# Minibinder variants against a DUF3806 domain protein

The target is a DUF3806 domain-containing protein from Actinomyces.

Target sequence: MARKDEAQPSECGASAPQISPLNEAETAWIDMLVSQADQAGLMTSPAALQEFLVAERAAWSSVAPEEREDPNPTVSMIGAALGQMLVNQCGLSWALVTDEYGTDAAVVGDPGQITLFPINAVAKRWTGQSEGDLADYVEGARRAIERRRRAEATA

Starting binder sequence: MFDFDYDFGDFDDLDGNGFAVRADGFRFVLRRDGDRYRVQVFDDDDDDDDFAFFQYSLSSLSEAKRTLRDLIEIFGADSLSSSALYQLLN

Modelled complex:
């Protein structure tokens, strides 16, 4: 805060994430994307998702910019598959999450209001903002969530 | 990589509101968030306006510190000395 003596009267701590269920259309959209990924054999492992991401991005970037298809359907399918793996492996649920960064589809769970943004994570890897392997992402998340849940169970 | 004294241009106390450190291509954040604590992992090159790829919202500072340590050990394991990290967080 550049003005440390600046006061914000009656301000509530509303920076906590706002979590809401997916609506009917959003649920159908995720289900369709996961079904497409499953039919393509991409739900077998995070490594399969990673290989597909790399191959699809390479193919997309090899075409002249004015001839490239919109990548968002492919990014969304990979992201939905990644998220569904987290749902299945870590007992998370799809939700819409709004916080200071905006609104996006997420997978959420307990304890600790676990929140991951798998579609955004894939989008960053598509644009090159991130270079992390999706298999490492899933394994790291799984380990973190399991450790947290074990700690809660023994408290 | 989080080594204390040399990567510690990457260390930030968030103007007294928390703790941030960069290691192994990630940025790890614990910050006050109203009456709770947010613990987040970002890709290192994220803008301020990007979602964390993984986060928690917790009610206890001691839980938040433990959780941050766990995330750093899991995601930044090759880049951090566990004794130096322990000193910083405890």
């Amino acid at each position: 805060m550049a003005r440390k003596d600046e006061a914000q009267p009656s301000e509530c701590g509303a920076s906590a994430p706002q979590i809401s269920p997916l609506n009917e259309a959003e649920t159908a959209w995720i289900d369709m994307l996961v079904s497409q990924a499953d039919q393509a054999g991409l739900m077998t492992s995070p490594a399969a998702l990673q290989e597909f991401l790399v191959a699809e991005r390479a193919a997309w970037s090899s075409v002249a910019p004015e001839e490239r298809e919109d990548p968002n359907p492919t990014v969304s399918m990979i992201g939905a598959a990644l998220g569904q793996m987290l749902v299945n492996q870590c007992g998370l649920s799809w939700a819409l999450v709004t916080d200071e960064y905006g609104t996006d589809a997420a997978v959420v769970g307990d304890p600790g209001q676990i929140t991951l943004f798998p579609i955004n994570a894939v989008a960053k890897r598509w644009t090159g903002q991130s270079e992390g392997d999706l298999a490492d992402y899933v394994e790291g998340a799984r380990r973190a969530i399991e450790r947290r849940r074990r700690a809660e169970a023994t408290a | 990589m989080f080594d204390f004294d040399y990567d510690f241009g990457d260390f930030d106390d968030l103007d007294g509101n928390g703790f941030a450190v960069r290691a192994d291509g990630f940025r790890f954040v614990l910050r006050r968030d109203g009456d709770r604590y947010r613990v987040q992992v970002f890709d290192d090159d994220d803008d301020d306006d990007d979602f964390a790829f993984f986060q928690y919202s917790l009610s206890s500072l001691s839980e938040a510190k433990r959780t941050l340590r766990d995330l750093i050990e899991i995601f930044g394991a090759d880049s951090l000395s566990s004794s130096a990290l322990y000193q910083l967080l405890n």

All structures and binding effects here come from computer prediction, not from measurement.

## F53A

What happens when alanine replaces the binder's F53? This strand 4 residue rests against target Y137 and hydrogen-bonds to it through the backbone. Predicted affinity rises, and the variant becomes the best design so far. A53 keeps the hydrogen bond, and binder D44 gains a salt bridge to target K124. The ring seems dispensable, and removing it may let the neighboring loop settle.

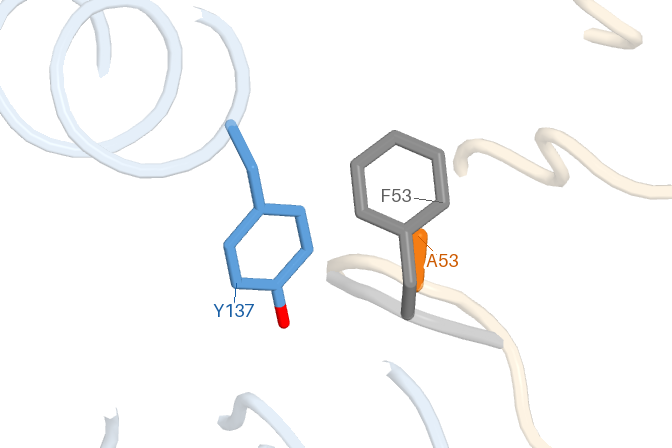
F53A beside target Y137, with the old side chain gray, the new one orange and target residues blue. Throughout, dashed lines are the polar contacts of just the one model drawn; the text counts only contacts that most of the models share.

## Y56F

Does the hydroxyl of binder Y56 matter? It hydrogen-bonds to the backbone of target A144, while the ring, on strand 4, contacts G112, I114 and R148. Computed binding holds steady, and the mutation is not kept. F56 retains all three ring contacts, suggesting that packing counts for more than the lost bond.

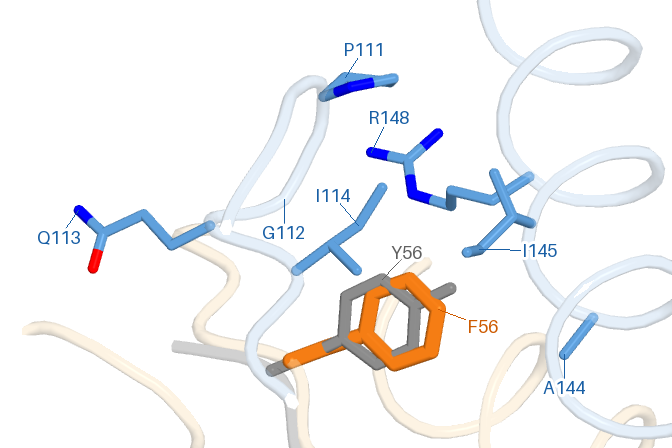
Y56F among target G112, I114, A144 and R148.

## Q55E

How does glutamate fare at binder position 55? Q55 pairs strand 4 with the target through a backbone hydrogen bond to T115. The variant is predicted to bind far worse and is dropped. It has no reliable docked position. Glutamate could make the same backbone bond, so its charge, near target D99, is a plausible cause.

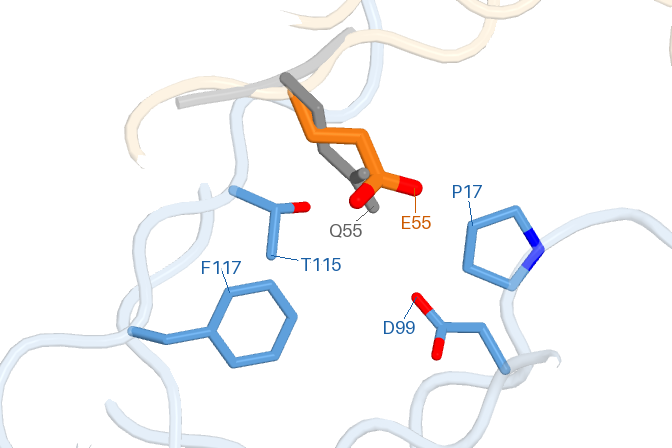
Q55E laid onto the earlier design's pose, near target P17, D99, T115 and F117.

## F51P

What does proline do in place of binder F51? This loop residue contacts target D99, Y101, G102, T103, D104, F117 and N120, and its backbone hydrogen-bonds to K124. Predicted affinity falls sharply, so F51 stays. P51 keeps Y101, F117, N120 and the backbone bond but loses the rest, and binder F54 loses target A144 and I145. The cost may reflect how this particular design accommodates proline, rather than the missing ring alone.

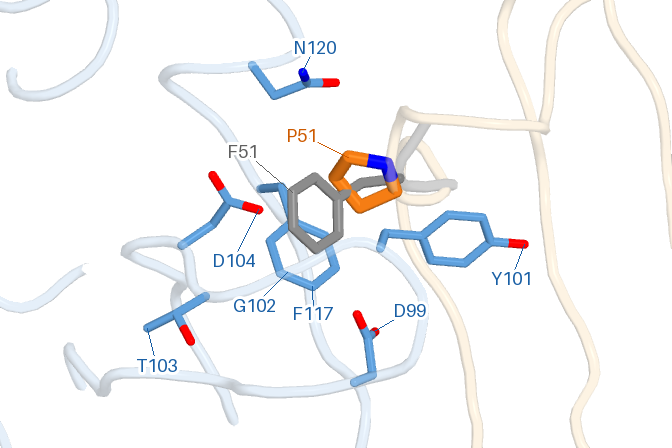
F51P beside target D99, Y101, D104, F117 and N120.

## L71V

What follows from shortening binder L71 to valine? The helix 1 leucine only grazes target A144. The variant performs about the same in silico and is set aside. V71 also just brushes A144, so the position is probably peripheral. A few neighboring contacts disappear, including binder F54 with target I145, at no evident cost.

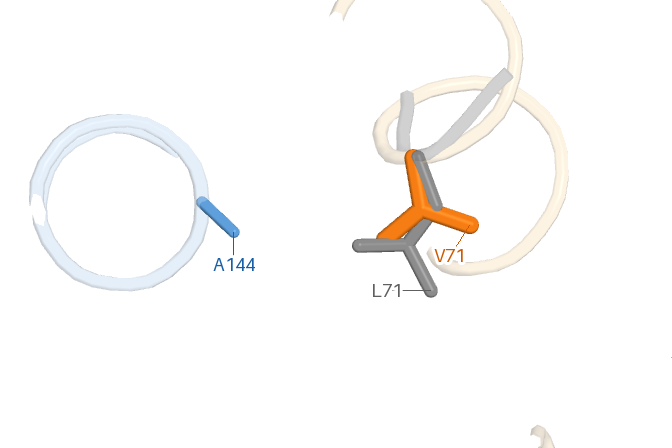
L71V near target A144.

## F54I/Y56F/F75Y

How do these aromatic positions respond to a joint change? On binder strand 4, F54 contacts target I114, L116, A144 and I145, while Y56 contacts G112, I114 and R148 and hydrogen-bonds to the A144 backbone. F75, on helix 1, lies against target G140. Computed binding goes up, and these mutations join F53A in the best design so far.

I54 now sits against target L116 and A141, and F56 against I114, A144 and R148. Y75 adds hydrogen bonds to the backbone of G140 and A141. Closer hydrophobic fit and the new polar anchor could both help, but no single mutation can take the credit, and Y56F alone was neutral.

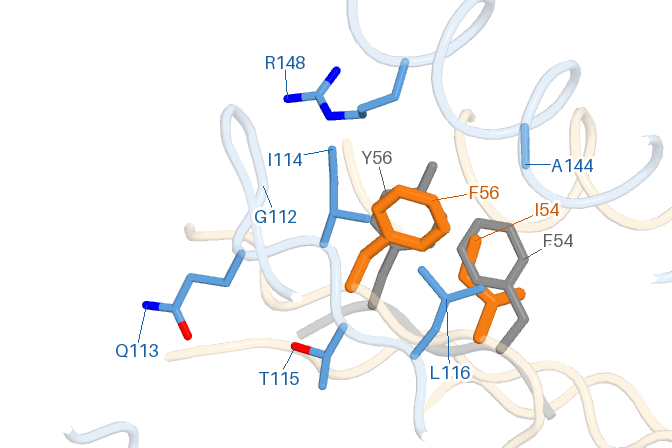
Y56F and F54I among target I114, L116, A144 and R148.

## I74F

What does a ring do at binder position 74? I74, on helix 1, lies against R143, A144 and R147 of a target helix. The mutation is computed to be unfavorable and is discarded. F74 touches the same residues, but distant salt bridges vanish, from binder R31 to target E100 and from binder R38 to target D99. The extra bulk may nudge the binder out of its preferred position.

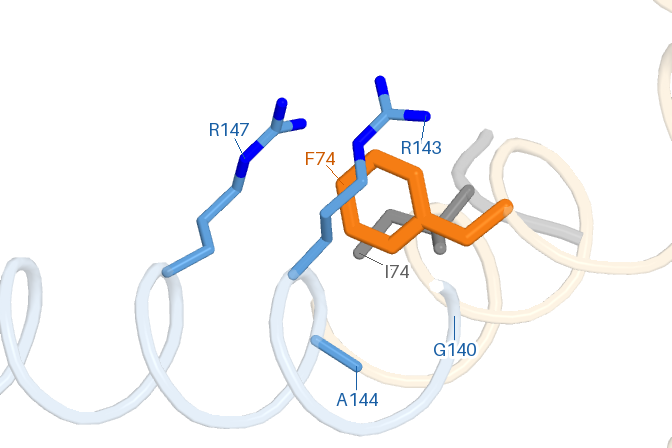
I74F against target G140, R143, A144 and R147.

## D43G/E63K/I74F

What if I74F comes with two changes of charge? Binder loop residue D43 forms salt bridges with target K124 and R125 and a hydrogen bond with S130. On helix 1, E63 pairs with target R148, though close to the like-charged E152, and I74 contacts R143, A144 and R147. The variant underperforms badly in silico and is not kept. Its placement on the target is uncertain. Removing both acids from basic partners probably compounds the cost of I74F.

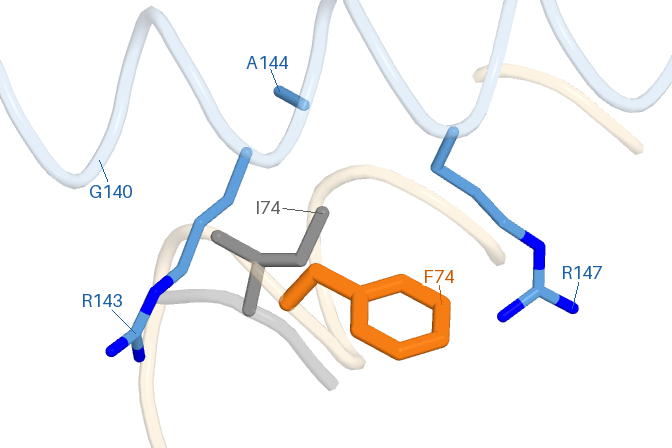
I74F, from the combined variant, with target G140, R143, A144 and R147.

## F51P/S62A/L80S

How does F51P behave in this background, with two companions? Binder F51 still contacts target D99, Y101 to D104, F117 and N120, whereas S62 on helix 1 and L80 in a loop have no stable target contacts. Predicted affinity is essentially unchanged, and the best design so far stands.

P51 again keeps Y101, F117, N120 and the backbone bond to K124, while A62 and S80 make no lasting contact. The contacts do not explain why proline is tolerated now. Either the companions or the mutations adopted since its first test could be responsible.

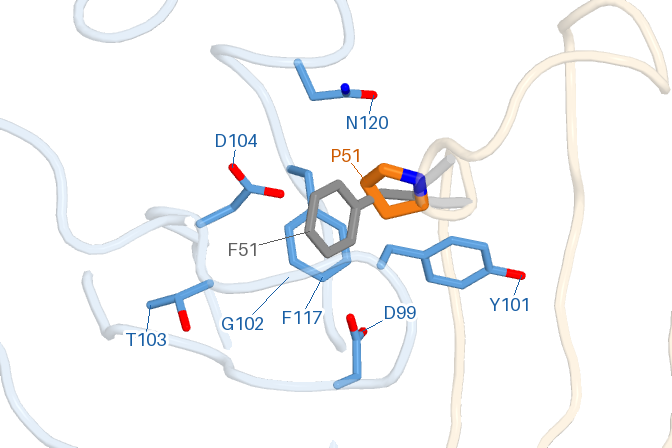
F51P, from the combined variant, beside target Y101, D104, F117 and N120.

## R31K/D33N/R66N

What comes of exchanging these polar residues? On binder strand 2, R31 forms a salt bridge with target E100 and D33 contacts A16, while R66 on helix 1 skims A151. Computed binding barely moves, so nothing is carried forward. K31 preserves the salt bridge, N33 lightly touches the target loop around A16, and N66 has no stable partner. Either positive side chain appears to serve at position 31.

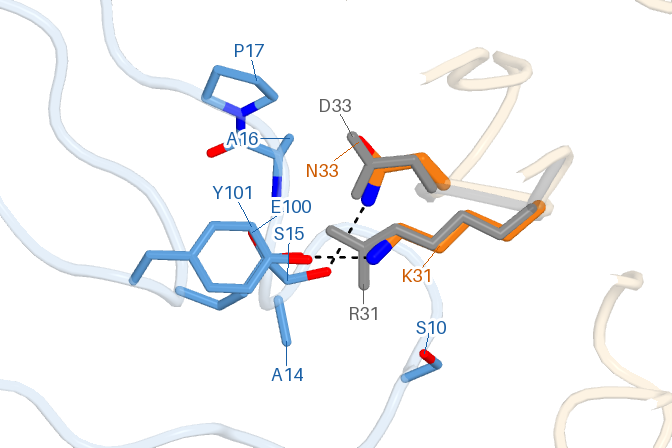
D33N and R31K near target S15, A16, P17 and E100.

## R31H/F51S/F56V

What is the effect of smaller side chains at three contact sites? Binder R31 pairs with target E100, F51 covers the patch around Y101 and F117, and F56 contacts I114, A144 and R148. Predicted affinity falls steeply, and the variant is dropped. No dependable binding arrangement emerges. Histidine is mostly uncharged, and serine and valine offer much less nonpolar surface, so several sites probably weaken together.

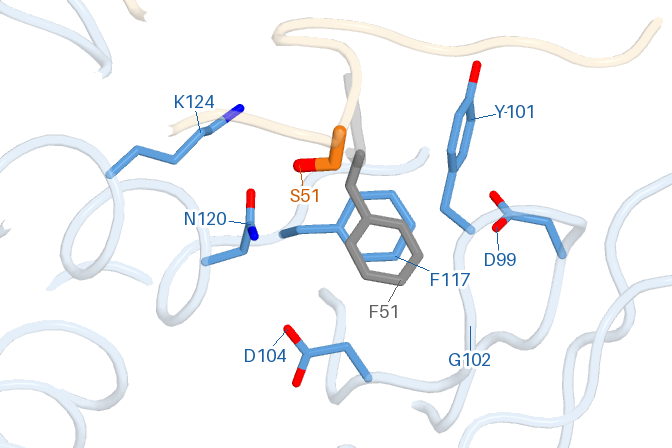
F51S laid onto the earlier design's pose, near target Y101, D104, F117 and N120.

## I54E

How does an acid fare at binder position 54? I54 reaches from strand 4 to target L116 and A141. The mutation is computed to be strongly unfavorable and is rejected. The prediction cannot place the binder with confidence. Burying a charge among these nonpolar residues would cost it its contact with water, which is the likely reason.

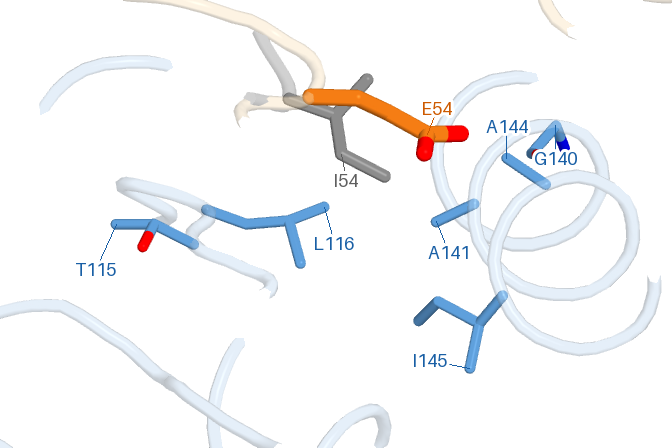
I54E laid onto the earlier design's pose, among target L116, A141, A144 and I145.

## A53F/F56P/E63A

What happens when F53 returns alongside a proline and an alanine? Binder A53 hydrogen-bonds to target Y137 through its backbone, F56 contacts I114, A144 and R148, and E63 forms a salt bridge with R148. Computed binding goes down heavily, and none of the mutations is kept. The docking is too uncertain to show contacts. Proline may distort strand 4, but the variant also undoes a favorable mutation and removes a salt bridge, so the blame cannot be divided.

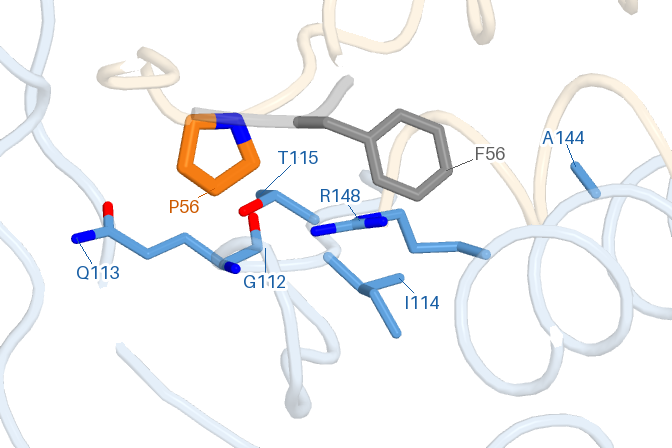
F56P laid onto the earlier design's pose, near target G112, I114, A144 and R148.

## D33S/D50F/A52L

What do greasier loop residues do, together with a serine on strand 2? Binder D33 contacts target A16. In the loop, D50 hydrogen-bonds to target N120 and A52 grazes F117. This variant is predicted to bind worse and is left behind.

L52 does settle against F117, but F50 only brushes K124, S33 makes faint contacts, and the binder shifts. Salt bridges from binder R38 to target D99 and from binder D43 to target K124 are lost. The added bulk may disrupt more than it contributes.

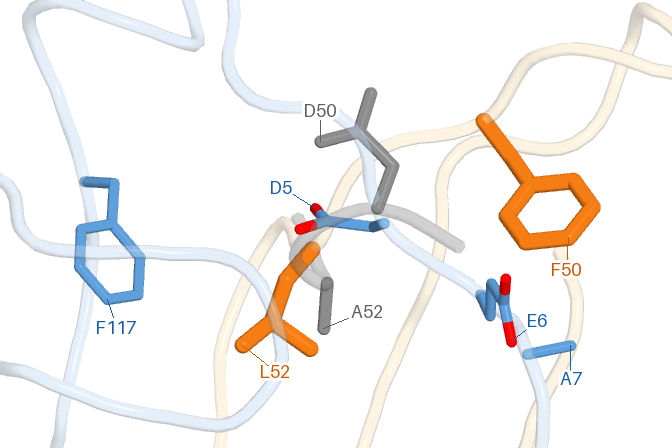
D50F and A52L, with the old binder laid onto the new pose, near target D5, E6, A7 and F117.

## D48N/D49M/I54L

What results from neutralizing two loop acids and putting leucine at 54? Binder D48 hydrogen-bonds to target Q129, D49 skims Y101, and I54 contacts L116 and A141. Predicted affinity stays level, and the variant is not adopted. N48 and M49 touch Y101 only lightly, while L54 keeps L116. These two acids seem to contribute little, and leucine preserves the nonpolar character of position 54.

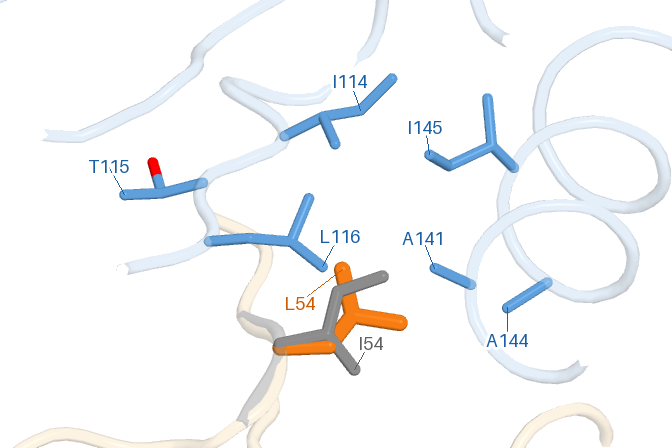
I54L among target I114, L116, A141, A144 and I145.

## F51Y/Q55N/R66L

How do an added hydroxyl, a shorter amide and a leucine combine? Binder F51 spans target D99, Y101 to D104, F117 and N120. Q55 rests on T115 and pairs with its backbone, and R66 grazes A151. The variant underperforms in silico and is not kept.

Y51 hydrogen-bonds to target D104 but loses D99 and Y101 to T103. N55 adds a bond to the T115 backbone, and L66 has no stable contact. Binder R31 and R38 lose their salt bridges to E100 and D99, respectively. The new bonds apparently fail to offset these losses, though no one mutation can be singled out.

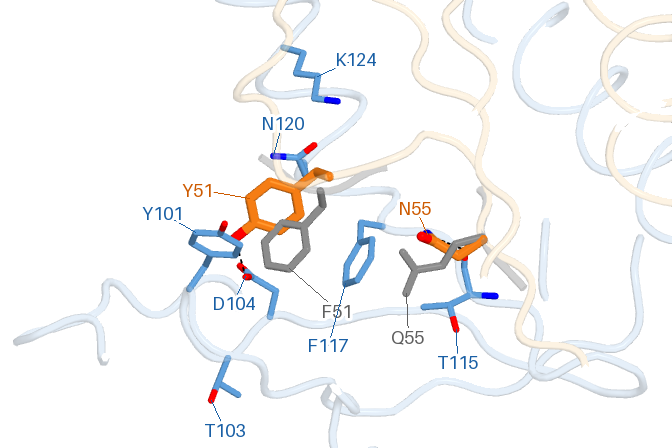
F51Y and Q55N near target Y101, D104, T115, F117 and N120.

## The resulting design

The best design overall carries F53A/F54I/Y56F/F75Y. It has a confidently modelled interface and is predicted to bind better than the starting binder.

Final binder sequence: MFDFDYDFGDFDDLDGNGFAVRADGFRFVLRRDGDRYRVQVFDDDDDDDDFAAIQFSLSSLSEAKRTLRDLIEIYGADSLSSSALYQLLN

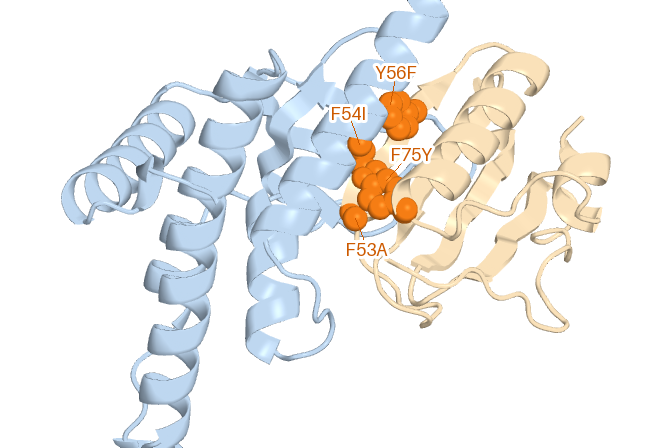
The final complex, with the target pale blue, the binder pale orange and the side chains that differ from the start as orange spheres.

## What this target wants

The predictions favor an intact binder strand 4, with the backbones of positions 55 and 57 paired to target T115 and G112. They prefer alanine to phenylalanine at 53, a hydrophobic residue at 54 against target L116, an aromatic at 56 against I114 and R148, and glutamine over glutamate at 55. Phenylalanine at 51 covers the target's Y101 and F117 patch, where proline is tolerated in only one of two settings. On helix 1, isoleucine suits 74, and tyrosine at 75, adopted as part of a group, reaches the target backbone at G140 and A141.

Around this core, the favored design matches charges: binder R31 and R38 face target E100 and D99, D43 faces K124 and R125, E63 faces R148, and D70 and E73 face R147. Binder positions 48, 49, 62, 66, 71 and 80 look more forgiving.

The predictions argue most clearly against glutamate at 54 or 55 and phenylalanine at 74. On evidence from combined mutations only, they also disfavor valine or proline at 56, extra bulk at 50 and 52, and loss of the acids at 43 and 63.